# Shaping a minibinder's interface with a DUF1249 domain-containing protein

Target sequence: MTVFETPSEFHVAFDTLLAHTQRQLRLYDHDLSRFDIDHSPRHASLRAICVAGGGHRIELLLDDIRHVARDHPRLLQLVRDFGHVIEIRQADPAAPRPDLAFVLADRHGVMLRADKAAEHGTLHLDAPHDVIPLQQSFEAMWQRSQASVSATTLGL

Starting minibinder, 86 residues: MINEKEAYRKVKKLIKEARKNQKKADIYEYWKLSKEMRKALKPAGVSKKTTDLFFLKVYFAMYYNKLSKKTEKEFLKELKEILKKK

The binder's second helix lies against the target's Pro96–Leu100 loop and nearby helix. Its third helix crosses the target strands carrying Val3, Leu112 and Thr122, reaching the loop around Pro128. All structures and outcomes here reflect how a structure prediction model sees the interface, and none comes from an experiment.

Each trial is compared with the baseline, the best design so far. Edited residues belong to the binder, and the partners they touch belong to the target.

## The central strands and flanking loops

Trial 1 changes leucine 56 to lysine and phenylalanine 60 to serine. Both original residues rest on strand positions, including Leu112 and Thr122. The pair is predicted to be very harmful. No reliable binding arrangement emerges, probably because a charge and a small polar group replace nonpolar packing.

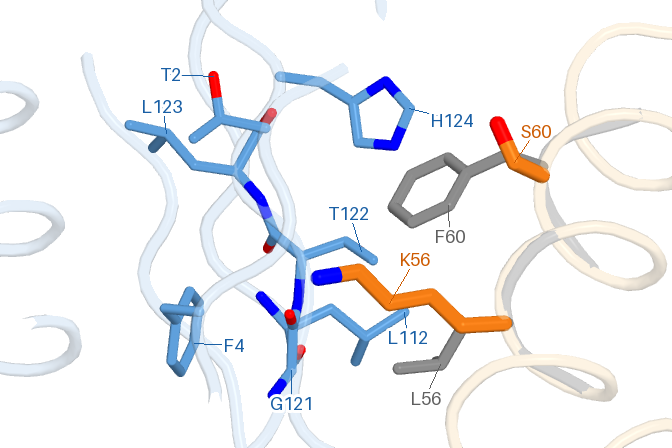
Leucine 56 to lysine and phenylalanine 60 to serine, overlaid on the baseline near Leu112 and Thr122, with old side chains gray, new ones orange and target residues blue. Only one of the repeated predictions is pictured each time, with dashes for its possible hydrogen bonds; the description keeps to bonds found in a majority of the models.

Trial 2 changes tryptophan 31 to phenylalanine and lysine 48 to methionine. Trp31 lies along Arg97–Asp99 and hydrogen-bonds to Asp99, while Lys48 forms a salt bridge with Asp115. This is predicted to be very harmful, leaving the binder's placement uncertain. Neither replacement can make those polar bonds, though the blame cannot be divided.

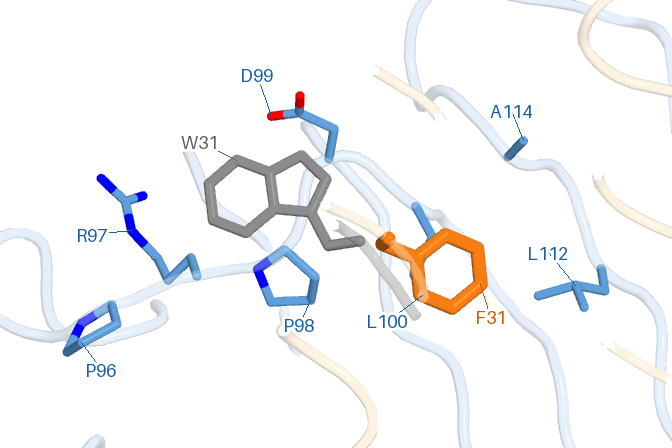
Tryptophan 31 to phenylalanine beside target Pro96–Leu100.

Trial 3 changes isoleucine 27 to aspartate and aspartate 52 to arginine. Ile27 nestles among Pro98, Leu100, Phe102 and Leu134, and Asp52 hydrogen-bonds to His120. Predicted to be severely harmful, the edits yield no convincing complex. Burying a carboxylate is probably costly, and arginine may crowd its site.

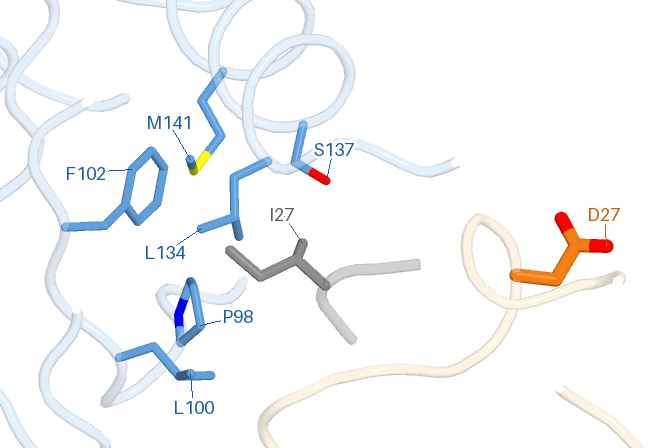
Isoleucine 27 to aspartate, overlaid on the baseline near target Leu100 and Phe102.

Trial 4 changes tryptophan 31 to aspartate and tyrosine 64 to glycine. Trp31 covers Arg97–Asp99, and Tyr64 touches Ala127 and Pro128. The combination is predicted to be helpful and becomes the baseline. Asp31 hydrogen-bonds to the backbone of Asp99 and Leu100, while Gly64 has no lasting contact. Those bonds, with a new salt bridge from binder Lys35 to Asp99, may offset bringing two negative charges together.

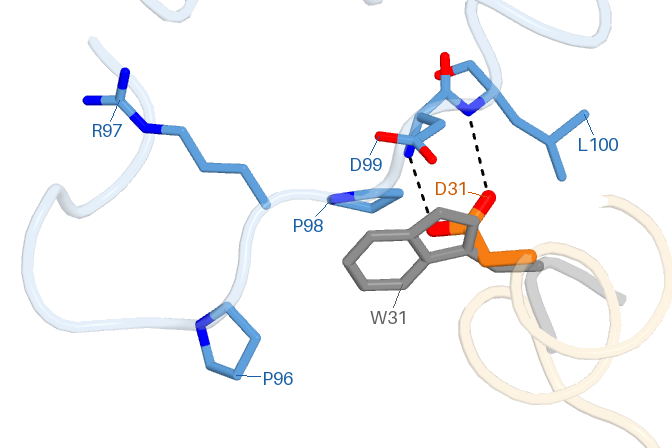
Tryptophan 31 to aspartate beside target Asp99 and Leu100.

Trial 5 changes aspartate 52 to glutamate and phenylalanine 60 to leucine. Asp52 touches Ala114 and His120, and Phe60 now meets His124 and Ala127. These edits are predicted to be harmful. Glu52 keeps the His120 bond but approaches negative Asp115, while Leu60 touches Leu112, His124 and Asp130. Either repulsion or the missing ring could be responsible.

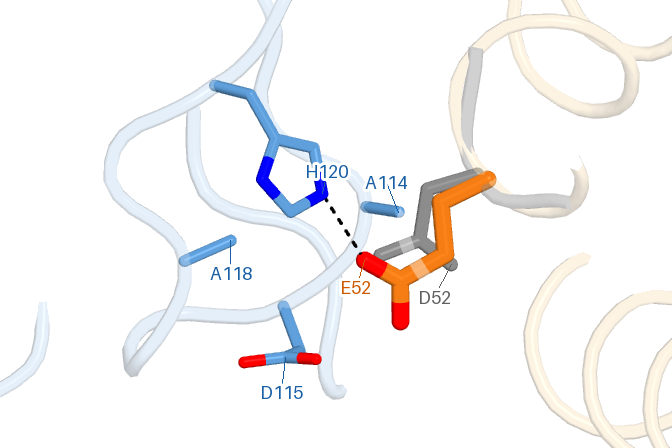
Aspartate 52 to glutamate near target Asp115 and His120.

Trial 6 changes isoleucine 27 to asparagine and lysine 49 to methionine. Ile27 sits against Pro98, Leu100 and Phe102, and Lys49 pairs with Glu5. The result is predicted to be very harmful, with no dependable placement. Polarity in a greasy patch and a lost salt bridge are both plausible causes.

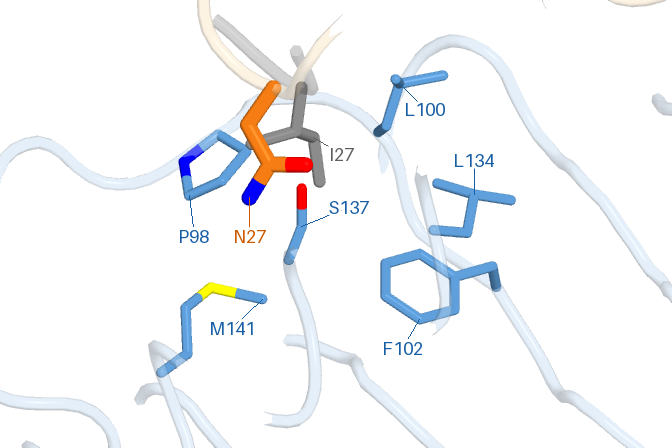
Isoleucine 27 to asparagine, overlaid on the baseline near target Pro98 and Phe102.

Trial 7 changes aspartate 31 to tyrosine and leucine 53 to asparagine. Asp31 bonds to the target loop's backbone, while Leu53 covers Val3, Glu5 and Gly121. Together they are predicted to be severely harmful. The binder has no clear position, perhaps because both helices lose a foothold at once.

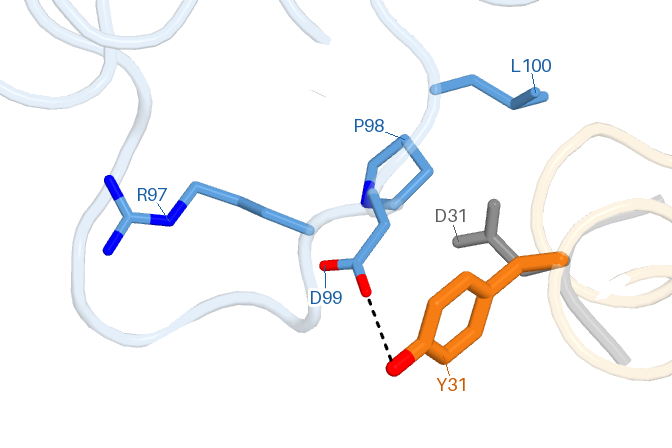
Aspartate 31 to tyrosine beside target Arg97–Leu100.

## Around the target's Leu134 and Leu100

Trial 8 changes tyrosine 63 to leucine and glycine 64 to methionine. Tyr63 only grazes Val110 and Val131–Pro133, and Gly64 has no regular partner. The pair is predicted to be helpful and is carried forward. Leu63 settles against Val131 and Leu134, and Met64 lies along Ala127–His129. These nonpolar chains may follow the surface more closely.

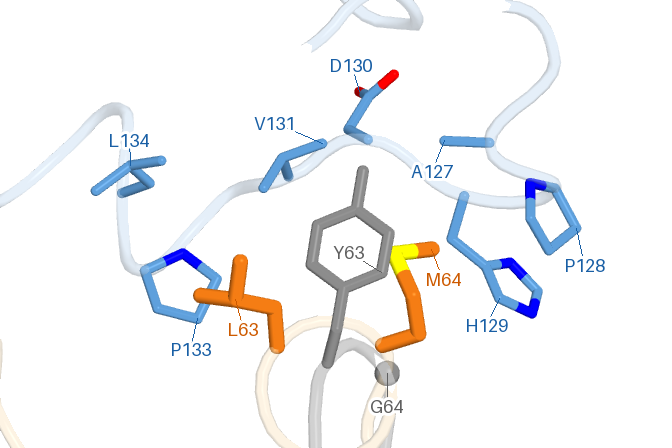
Tyrosine 63 to leucine and glycine 64 to methionine near target Pro128, Val131 and Leu134.

Trial 9 changes leucine 53 to isoleucine and tyrosine 59 to arginine. Leu53 touches Val3, Glu5, His120 and Gly121, while Tyr59 rests on Leu100 and Leu112. This is predicted to be harmful. Ile53 loses His120 and Gly121, and Arg59 sits by Leu100 and Leu134 while pairing with Asp130. The salt bridge apparently cannot repay the lost packing or the cost of a charge among leucines.

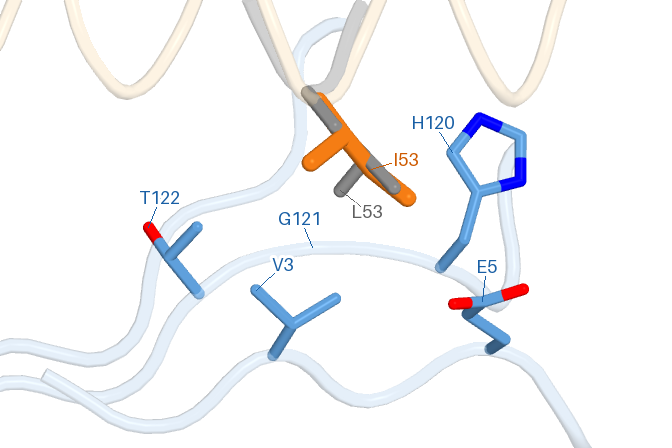
Leucine 53 to isoleucine near target Val3, His120 and Gly121.

Trial 10 changes aspartate 31 to glutamate and leucine 63 to methionine. Asp31 bonds to the backbone of Asp99 and Leu100, and Leu63 touches Val131 and Leu134. The edits are predicted to be harmless, and the baseline stands. Glu31 loses the Leu100 bond while Met63 adds Pro133, so small losses and gains may cancel.

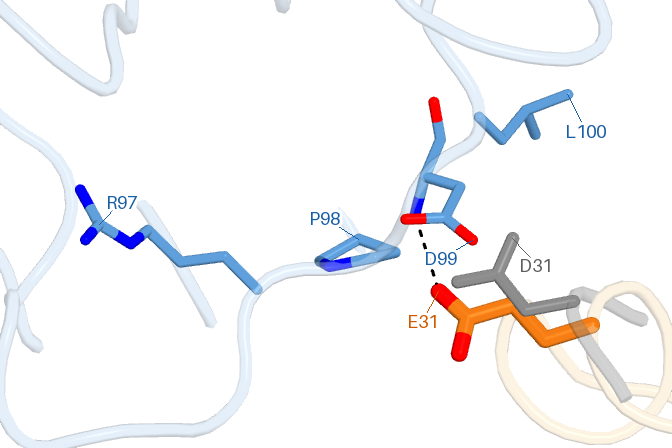
Aspartate 31 to glutamate beside target Asp99 and Leu100.

Trial 11 changes aspartate 31 to tryptophan and tyrosine 59 to leucine. Asp31 holds the loop backbone close to negative Asp99, and Tyr59 contacts Leu100 and Leu112. Predicted to be helpful, both edits enter the baseline. Trp31 spans Pro96–Leu100 and hydrogen-bonds to Asp99, while Leu59 only brushes the two leucines. Broader packing without repulsion may contribute, but trial 4 includes the reverse edit at 31, so the accompanying edits probably matter.

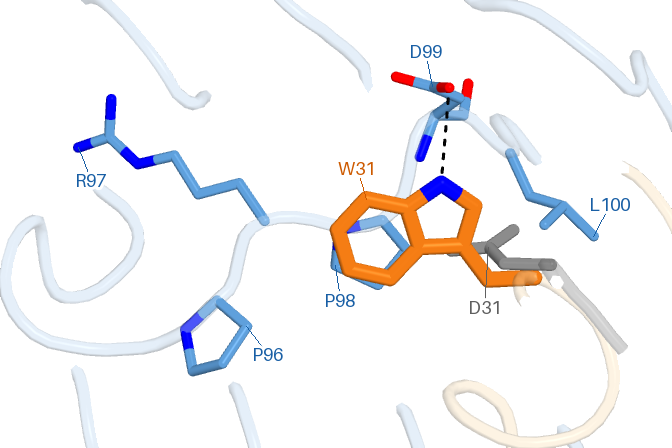
Aspartate 31 to tryptophan beside target Pro96–Leu100.

## The rim near the target's His129, Asp115 and Asp99

Trial 12 changes methionine 64 to glycine and serine 68 to aspartate. Met64 touches Ala127–His129 and Val131, whereas Ser68, in a binder loop, has no consistent partner. The pair is predicted to be harmless and is not kept. Gly64 grazes Asp130, and Asp68 stays free. A new salt bridge from binder Lys66 to Asp130 may compensate for the lost packing.

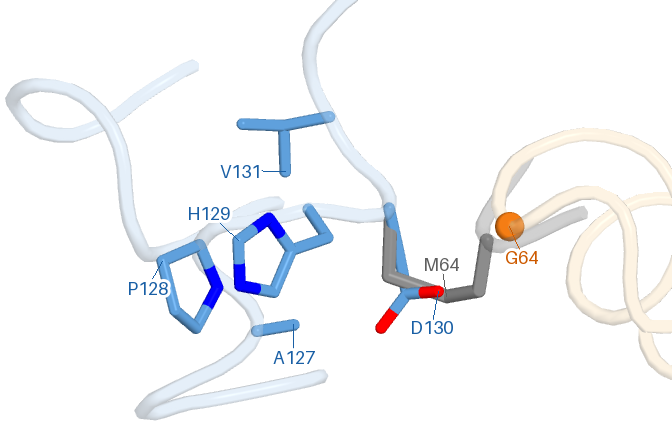
Methionine 64 to glycine beside target Ala127–Val131.

Trial 13 changes aspartate 52 to tyrosine and leucine 59 to arginine. Asp52 fits against Ala114 and His120, and Leu59 skims Leu100 and Leu112. This combination is predicted to be very harmful. No trustworthy complex results, possibly because tyrosine is too bulky or arginine's charge suits the leucines poorly.

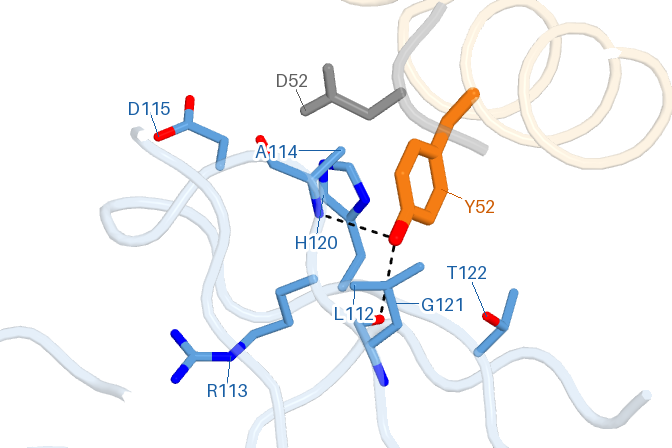
Aspartate 52 to tyrosine near target Ala114 and His120.

Trial 14 changes tyrosine 30 to tryptophan and methionine 64 to glutamine. Tyr30 leans on Pro133 and Leu134, and Met64 lines the His129 loop. With the edits predicted to be harmless, the baseline stays. Trp30 adds Ser137, while Gln64 keeps only His129, bonding to its backbone. Both positions seem accommodating.

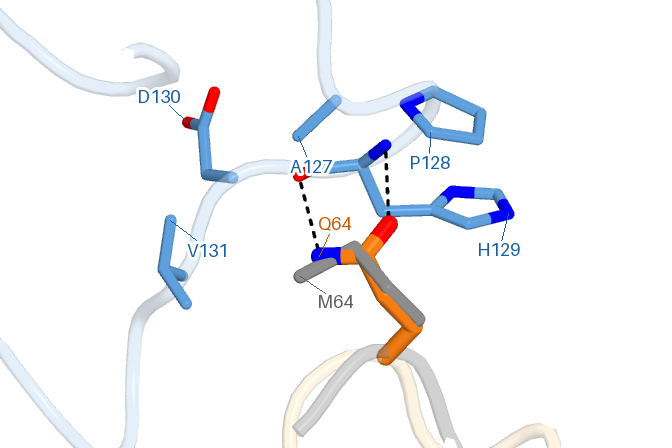
Methionine 64 to glutamine near target Pro128 and His129.

Trial 15 changes tyrosine 30 to tryptophan and tryptophan 31 to arginine. The original rings cover Pro133–Leu134 and Pro96–Leu100, respectively. The exchange is predicted to be harmless and is not adopted. Trp30 adds Leu100, and Arg31 covers less of the loop but forms a salt bridge with Asp99, plausibly an even trade.

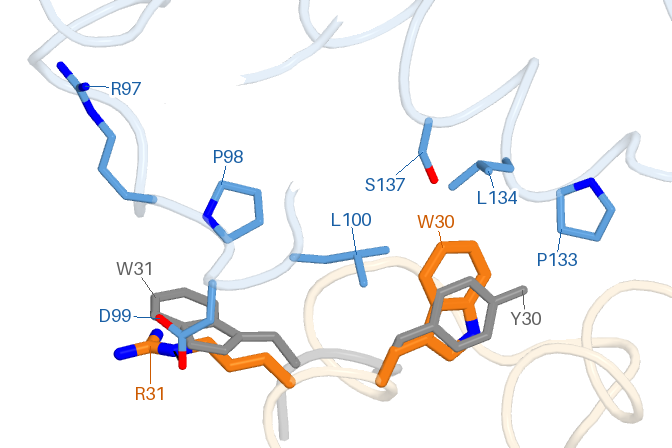
Tyrosine 30 to tryptophan and tryptophan 31 to arginine near target Asp99, Pro133 and Leu134.

Trial 16 changes lysine 48 to glutamate and methionine 64 to glutamine. Lys48 pairs with Asp115, and Met64 follows the His129 loop. These edits are predicted to be harmless, leaving the baseline in place. Glu48 merely brushes His120, and Gln64 bonds to the His129 backbone. The Lys48 salt bridge therefore appears dispensable.

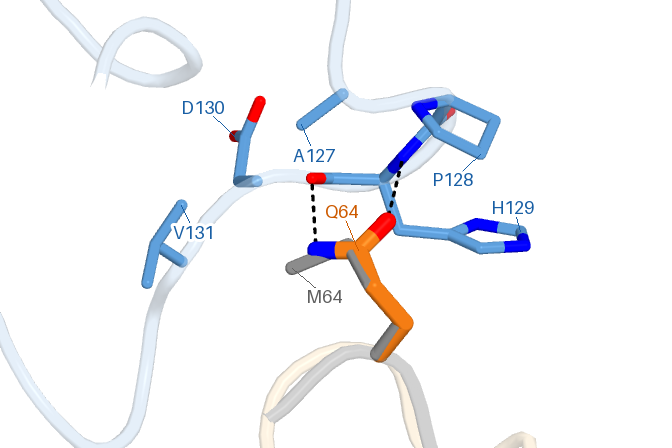
Methionine 64 to glutamine beside target Ala127–Val131.

## The whole interface

The best design comes from trial 11: MINEKEAYRKVKKLIKEARKNQKKADIYEYWKLSKEMRKALKPAGVSKKTTDLFFLKVLFAMLMNKLSKKTEKEFLKELKEILKKK

Its predicted interface is confident and far better than that of the start. The net edits are tyrosine 59 to leucine, tyrosine 63 to leucine and tyrosine 64 to methionine.

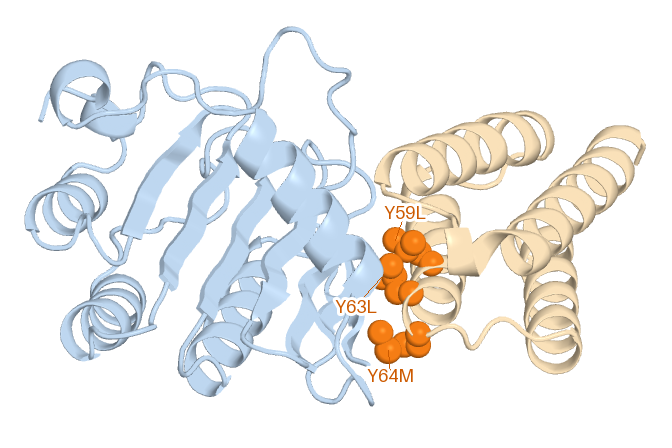
The final complex, with the target pale blue, the binder pale orange and side chains that differ from the start as orange spheres.

The predictions favor a nonpolar core, with binder Ile27 against target Pro98 and Phe102, and binder Leu53, Leu56 and Phe60 across the strands. They also favor compact Asp52 beside target His120, and leucines at binder positions 59 and 63. Binder position 31 accepts tryptophan, aspartate, glutamate or arginine, each making a polar contact with target Asp99, while positions 30, 48 and 64 allow some variation.

They disfavor polar or charged replacements in the core, larger residues at 52 and arginine at 59. Because every trial pairs two edits, these preferences for single positions remain inferences.